Client: The target is the addiction module antidote protein HigA from Corynebacterium, possibly just one domain of it. Its sequence is MPAADHPVPRHPGRILLEDYLIPMRLSQYDAAKRLYAPESTVNGMVAGTEKLTWSLAKRMSAVFGKTPKFWMESQRAWDKWQLEQSGDLPAV

The starting binder is a nanobody, with the sequence QVQLQESGGGLVQAGGSLTLSCAVSGLTSSIDAMGWFRQAPGKEREFVAAIIFIIDSTYYTDSVKGRFTISRDNAKNTVFLQMNSLKPEDTAVYYCAARSEDGDGPFWYPEGYDYWGQGTQVTVSS

Here is the predicted structure of the unmutated complex.
Amino acid sequence: MPAADHPVPRHPGRILLEDYLIPMRLSQYDAAKRLYAPESTVNGMVAGTEKLTWSLAKRMSAVFGKTPKFWMESQRAWDKWQLEQSGDLPAV
Amino acid sequence: QVQLQESGGGLVQAGGSLTLSCAVSGLTSSIDAMGWFRQAPGKEREFVAAIIFIIDSTYYTDSVKGRFTISRDNAKNTVFLQMNSLKPEDTAVYYCAARSEDGDGPFWYPEGYDYWGQGTQVTVSS
């Protein structure tokens, strides 16, 4: 395993689950209702398989807080980490 | 700084209507949401309604859906809560709240809001 000087970034859906939904005891169905999004979209976000769009980032910001940029940068950090695991990016 | 001042509270009979107003002053360009909360004696402050500017959407707690409407004026300096078909259970102090654009927290929690008014009493008699 490579040296881990940096924590593994979280997919924005994991941030949503761990920092908001679990502490608030809010189901993914309830989150989807507030986000005006299909439950399948929220399920995919939580599973880390759905890519965050700017539109959904605005709604996550509106509903749960932080800025839309915060949510989008979480997606960018996750994507970069995934590419580094696949060998598509140079080691940093 | 942002300052909030509620008005429009009072005594009304069940089935009646009231309109609450929240005047917003100060650095209003930094506000991305406004909400109404209420607190009955001996109870915690509870969410009533919110208007979220960046997605142009409104939200309501279940017990007021269809009876209350949150709106704002075109100048964006006043937020209203139209309360129809009032019930004795709606009796509470009503607070206006504002969230800054970088605030953290859900719109239905008081902790999601950075600025608060002093409150206005609404009393619904049976």

Where is the site?

Consultant: It covers the target's helical residues M24, R34 and K58 through F64, along with loop residues such as L26, Y36 and K66. Numbering is sequential along each chain, with no antibody scheme. All structures and binding effects here are computed estimates, untested by experiment.

Client: Every mutation is in the binder, and each design is built on and compared with the current lead. What does G103→S do in CDR3?

Consultant: G103 shares a backbone hydrogen bond with the target's K66. With serine, predicted affinity is about the same, so the starting design stays. The bond survives, as one needing no side chain can, and the binder's R99 gains a hydrogen bond to the target's S61 backbone.

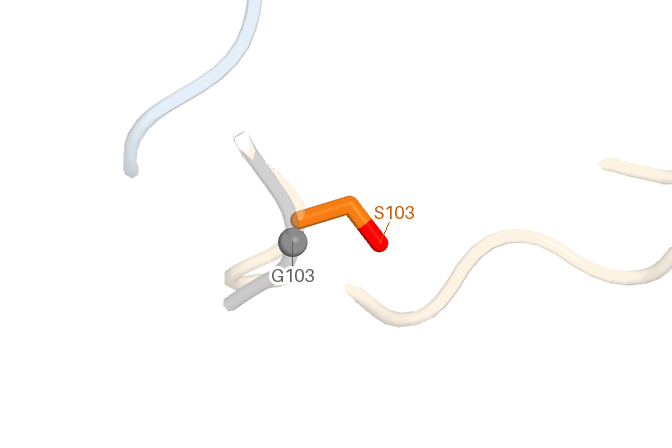
G103→S, with no target residue near enough to draw; close-ups show old side chains in gray, new ones in orange and target residues in blue. These views use one predicted model apiece and draw its polar contacts as dashes; the text goes by what most predictions agree on, which may be fewer bonds.

Client: And D32→N, in CDR1?

Consultant: D32 has no stable contact with the target. Predicted affinity rises, making this the current lead. N32 has no stable contact either. The binder's R99 gains the bond to the target's S61, but it does so with G103→S too, without benefit. Removing a negative charge may help indirectly.

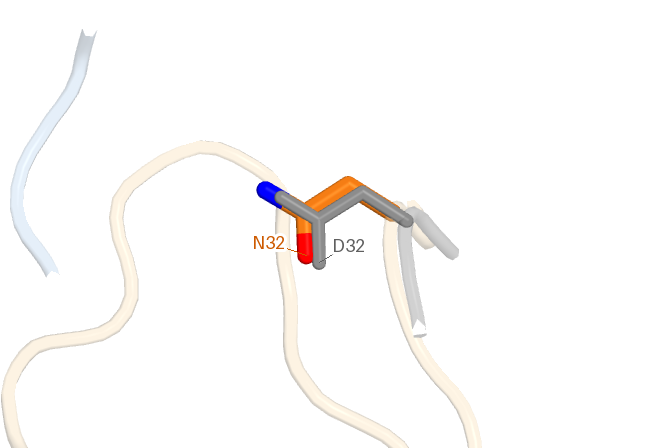
D32→N, with no target residue in range.

Client: What about I54→L, Y59→R and D104→V together?

Consultant: I54 rests against the target's K58 and P68. Y59 hydrogen-bonds to the target's R34 backbone and lies against Y36, while D104 hydrogen-bonds to its Y20 and forms a salt bridge with K66. The design is predicted to bind far worse, with no reliable placement. Valine cannot form that salt bridge, and arginine brings positive charge near R34, but these effects cannot be separated.

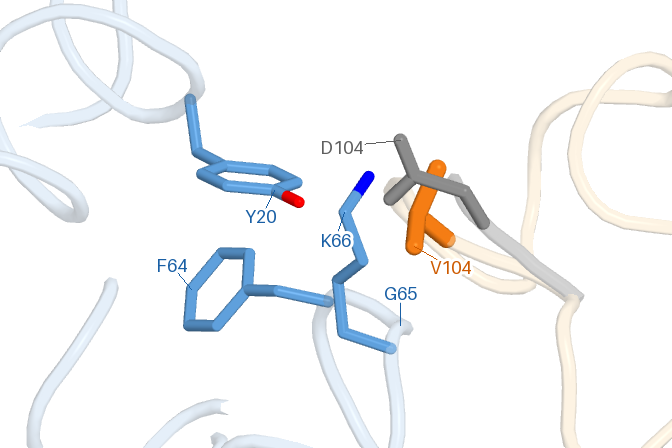
D104→V overlaid on the earlier pose, beside the target's Y20 and K66.

Client: How does I55→L fare, in CDR2?

Consultant: I55 sits against the target's K58, R59 and A62. Predicted affinity is lower. Leucine retains only R59, and the binder's I52 loses the target's A62, although the binder's S57 now meets the target's Y36. Leucine is equally large but branches farther from the backbone, so shape probably matters here.

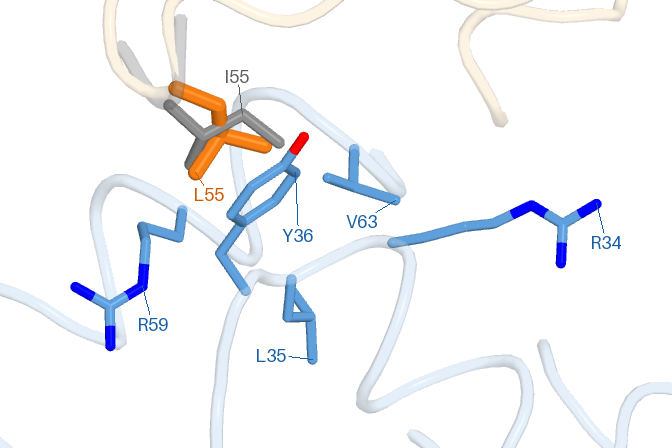
I55→L, with the old binder overlaid on the new pose, near the target's Y36 and R59.

Client: Suppose S57→A is paired with G103→S.

Consultant: S57 grazes the target's Y36, and G103 has its backbone bond to the target's K66. This pair is predicted to bind better and becomes the current lead. Both contacts persist, so they don't explain the gain. Alanine may suit an aromatic neighbor, and G103→S alone is neutral in the starting design, but S57→A is not isolated.

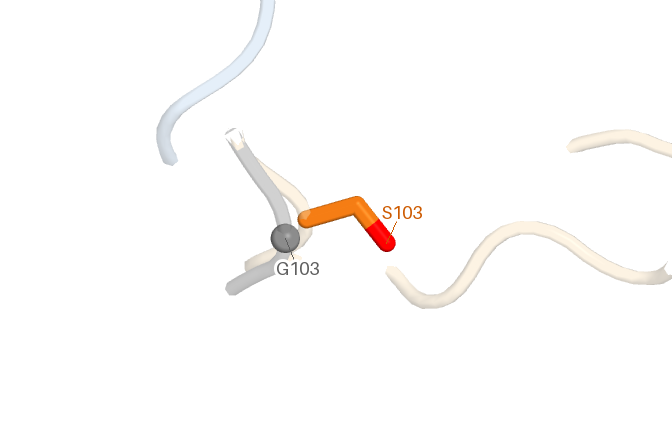
G103→S, with no target residue close enough to show.

Client: What happens with R99→T and D102→L in CDR3?

Consultant: R99 hydrogen-bonds to the backbone of the target's S61 and A62, while D102 only brushes its T67. Predicted affinity falls sharply, and the binding position becomes uncertain. Threonine is probably too short to replace arginine's bonds, though the leucine may contribute.

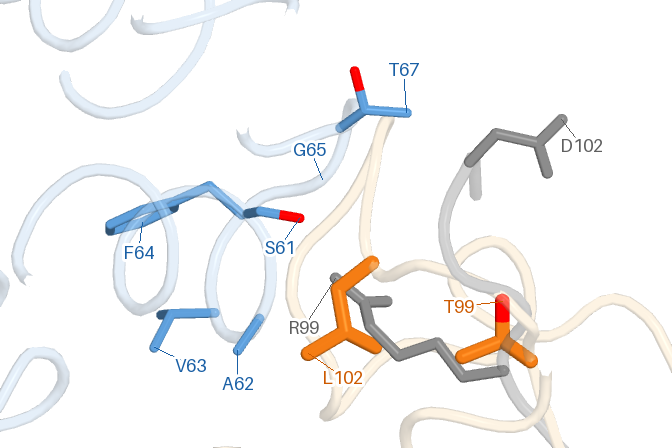
R99→T and D102→L overlaid on the earlier pose, near the target's S61, A62 and T67.

Client: And A57→L, D104→N and P106→L?

Consultant: A57 lightly touches the target's Y36, D104 bonds with its Y20 and K66, and P106 leans on its M24. Predicted affinity is much lower, with no dependable model of the complex. Lost charge at 104, lost proline rigidity or extra bulk at 57 could each be responsible.

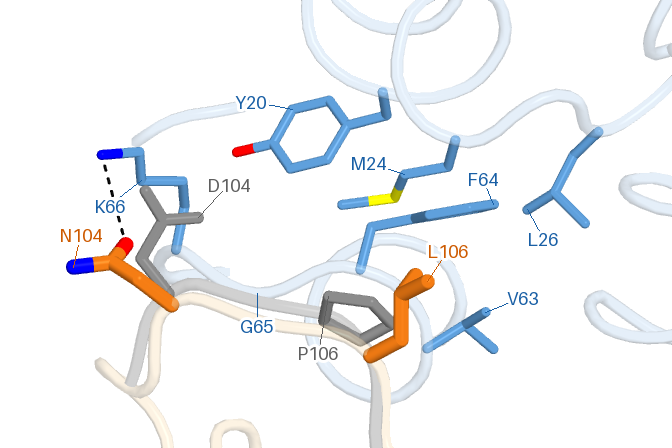
D104→N and P106→L, with the target's Y20, M24 and K66.

Client: What comes of F53→S, I54→V and D104→E?

Consultant: F53 has no lasting target contact, I54 touches the target's K58 and A62, and D104 engages its Y20 and K66. Predicted affinity is higher, so all three enter the current lead. S53 still has no steady contact, V54 keeps K58, and E104 keeps the K66 salt bridge without the Y20 bond.

The binder's N32 now meets the target's A62, its I55 trades A62 for Y36, and its E101 backbone bonds to S61. Its G105 loses a backbone bond to the target's F64. The loops may settle into a better fit while preserving the charge pair, but no single mutation can take credit.

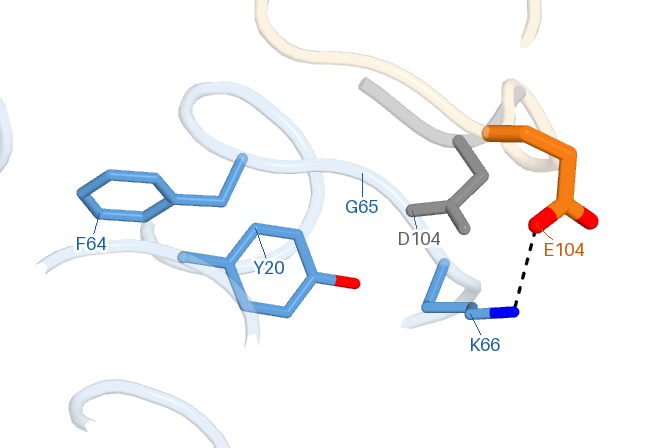
D104→E, with the target's Y20, F64, G65 and K66.

Client: Does S100→R, in CDR3, change anything?

Consultant: S100 makes no consistent contact with the target. The arginine design is predicted to bind worse. R100 makes none either, yet the binder's N32, V54 and I55 lose the target's A62, K58 and Y36, respectively. New contacts from the binder's I55, T58 and Y109 apparently don't compensate. The large, charged side chain may shift the loops indirectly.

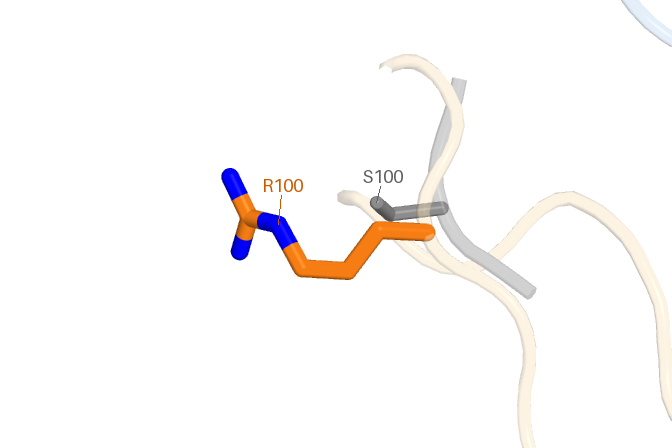
S100→R, with no target residue nearby to draw.

Client: How about Y59→M, E101→S and S103→H?

Consultant: Y59 bonds to the target's R34 backbone and lies against R34 and Y36. E101 bonds through its backbone to the target's S61 and touches P68, and S103 has the backbone bond to K66. Predicted affinity falls steeply, and no trustworthy arrangement emerges. Methionine lacks tyrosine's ring and hydroxyl, which is one possible cause among three.

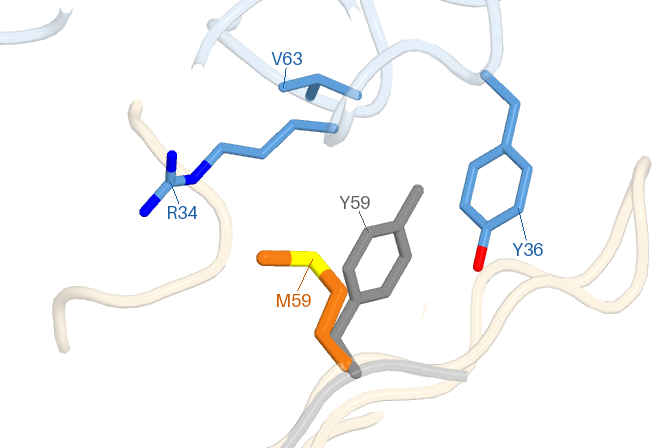
Y59→M overlaid on the earlier pose, by the target's R34, Y36 and V63.

Client: And Y59→N with E101→L?

Consultant: Again, Y59 holds the target's R34 and Y36, and E101 its S61 and P68. The pair is predicted to bind much worse. N59 has no stable contact, and L101 only skims the target's S61, K66 and T67. The binder's N32 and I52 lose the target's A62 and its I55 loses Y36, though its T58 gains a bond to Y36. Asparagine probably lacks tyrosine's reach, but both mutated positions lose their hold.

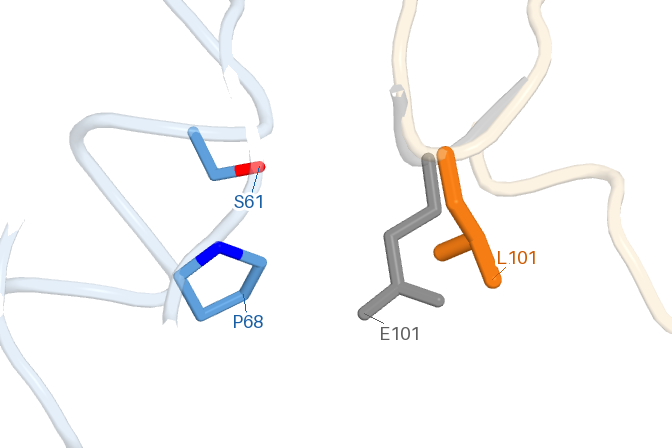
E101→L, with the target's S61 and P68.

Client: What do S103→G, E104→D and F107→P give?

Consultant: S103 and E104 both engage the target's K66, while F107 touches the target's V63 and shares a backbone hydrogen bond with it. Predicted affinity is far lower, and the placement is unresolved. Glycine and aspartate both occur in earlier leads, so suspicion falls on proline, which removes the aromatic ring and backbone NH and restricts the loop's shape.

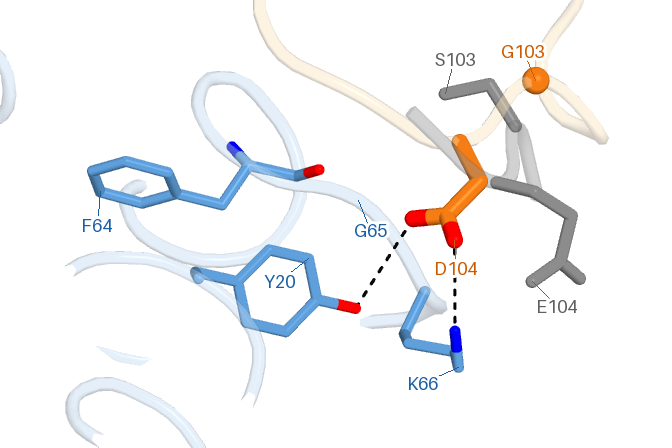
E104→D and S103→G, near the target's Y20 and K66.

Client: What about R99→D alone?

Consultant: R99 supplies hydrogen bonds to the target's S61 and A62 backbone. With aspartate, predicted affinity falls drastically and the model cannot seat the binder reliably. Those residues lie near a helix end, where exposed carbonyl oxygens favor a positive hydrogen-bond donor. A short, negative side chain probably can neither reach nor complement them.

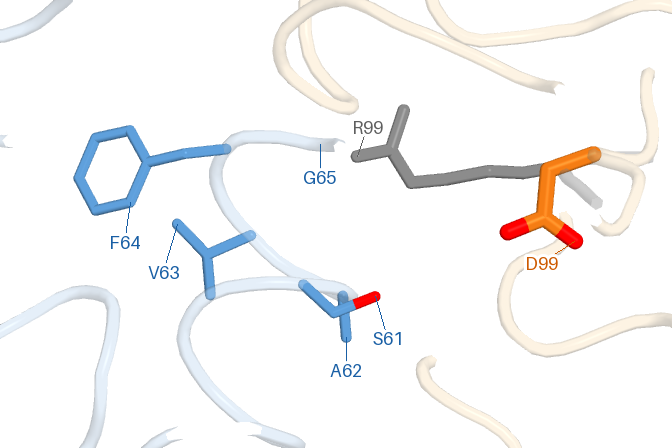
R99→D overlaid on the earlier pose, beside the target's S61 through G65.

Client: And N32→I with W108→M?

Consultant: N32 touches the target's A62, and W108 nestles among its M24, L26, R34, V63 and F64. The design is predicted to bind far worse, without a settled pose. Methionine is hydrophobic but probably cannot fill that largely nonpolar pocket as tryptophan's broad rings do. The isoleucine may also cost something.

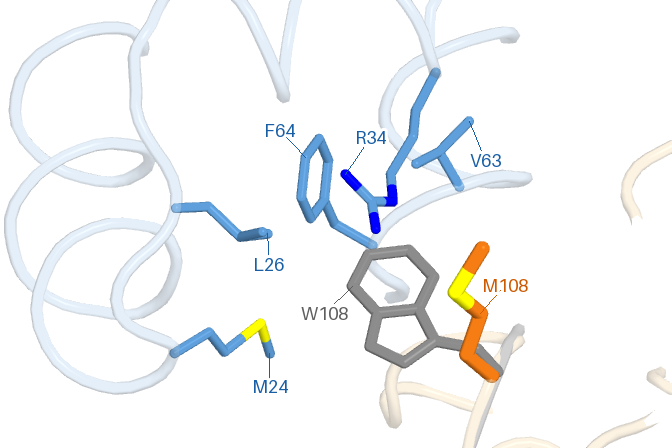
W108→M overlaid on the earlier pose, among the target's M24, L26, R34, V63 and F64.

Client: How do V54→A, Y59→L and S103→T turn out?

Consultant: V54 contacts the target's K58, Y59 its R34 and Y36, and S103 its K66. Predicted affinity is much lower, and the new contacts cannot be read with confidence. Alanine offers less surface, leucine cannot make tyrosine's side-chain hydrogen bond, and threonine adds a branch beside the backbone. Any of these might matter.

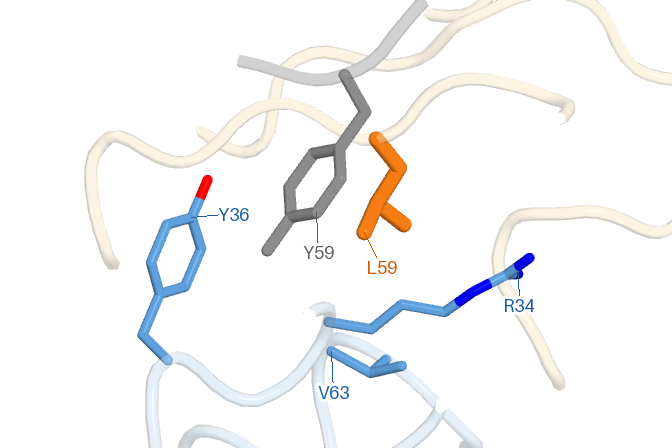
Y59→L, with the target's R34, Y36 and V63.

Client: What of I52→Y and S103→H?

Consultant: I52, in CDR2, sits against the target's A62, and S103 bonds to the target's K66 backbone. Predicted affinity falls a long way, leaving the orientation in doubt. Both replacements add rings, which may crowd places where the binder lies close to the target.

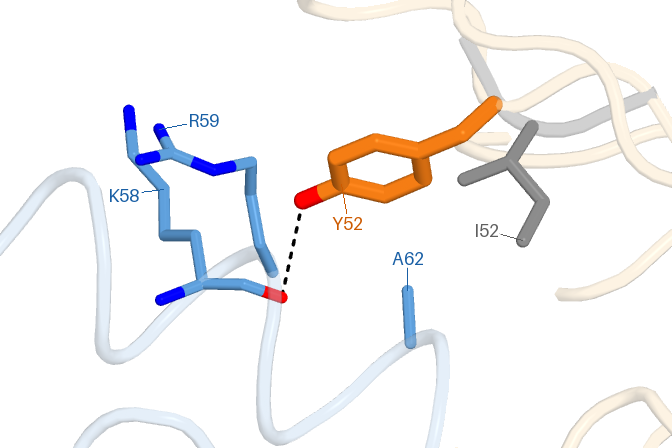
I52→Y, near the target's K58, R59 and A62.

Client: And R99→L, S103→I and G105→T?

Consultant: R99 bonds to the target's S61 and A62, S103 bonds to its K66, and G105 just brushes its F64 and G65. This combination is predicted to bind much worse and has no credible placement. Leucine cannot donate arginine's hydrogen bonds, consistent with the other replacements at 99. The two branched residues may also strain CDR3.

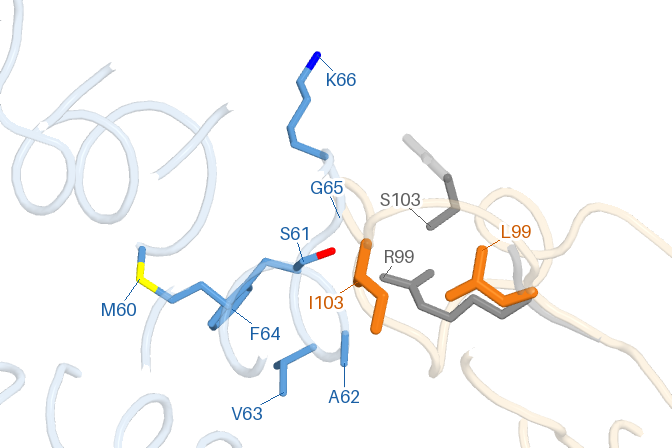
R99→L and S103→I overlaid on the earlier pose, along the target's M60 through K66.

Client: What if I52→F accompanies S103→H?

Consultant: The original contacts are again I52 with the target's A62 and S103 with its K66. Predicted affinity is far lower, with no clear binding position. Tyrosine's hydroxyl is therefore unlikely to be the whole problem in the similar design. Both carry H103, however, so bulk at 52 cannot be singled out.

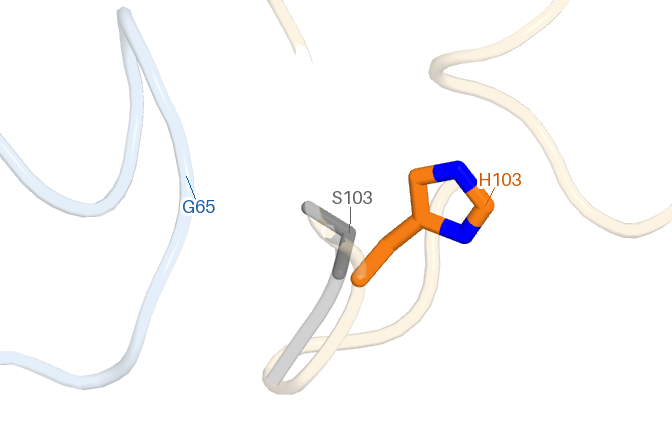
S103→H, beside the target's G65.

Client: What about N32→L, I52→W and W108→D?

Consultant: N32 and I52 both touch the target's A62, and W108 fills the pocket around its V63 and F64. Predicted affinity falls heavily, and the complex is poorly defined. Aspartate would put a small, charged group among mostly nonpolar residues, while tryptophan at 52 may crowd A62. Their shares, and the leucine's, are unknown.

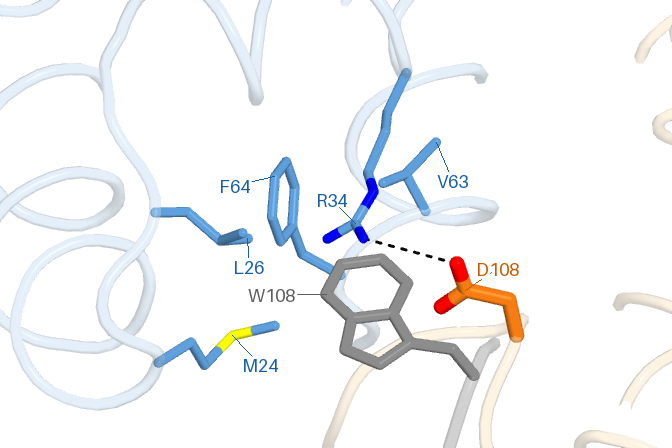
W108→D, among the target's M24, L26, R34, V63 and F64.

Client: Which design is best overall?

Consultant: The current lead, carrying D32→N, F53→S, I54→V, S57→A, G103→S and D104→E. It is predicted to bind far better than the starting design, with a confidently modeled interface. Its sequence is QVQLQESGGGLVQAGGSLTLSCAVSGLTSSINAMGWFRQAPGKEREFVAAIISVIDATYYTDSVKGRFTISRDNAKNTVFLQMNSLKPEDTAVYYCAARSEDSEGPFWYPEGYDYWGQGTQVTVSS

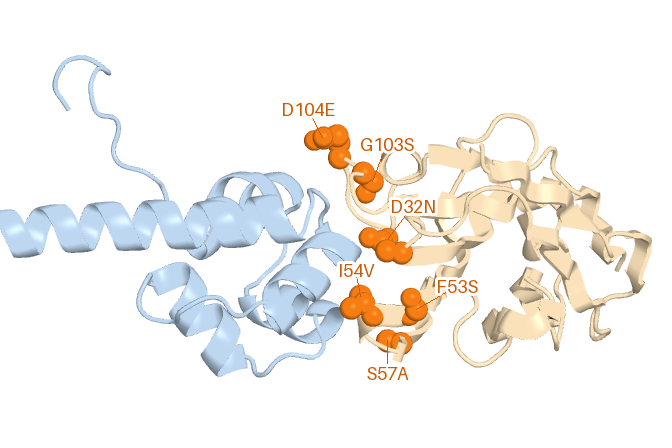
The final complex, with the target in pale blue, the binder in pale orange and side chains that differ from the start as orange spheres.

Client: So what does this target want from a binder?

Consultant: The predictions favor a CDR3 that follows the target's backbone. The binder's R99 has the clearest support, as a long, positive donor to the target's S61 and A62. The binder's E101, S103 and F107 add backbone bonds, an acidic residue at 104 pairs with the target's K66, and P106 and W108 cover the nonpolar patch around the target's M24 and F64.

In CDR2, they favor the binder's Y59 against the target's R34 and Y36, isoleucine at 52 and 55, and compact V54 and A57. In CDR1, neutral asparagine is preferred over aspartate at 32.

Single mutations argue against aspartate at the binder's position 99, leucine at 55 and arginine at 100. Combined mutations argue, less firmly, against rings at 52, anything larger than serine at 103, an uncharged 104, proline at 107, and replacing Y59 or W108.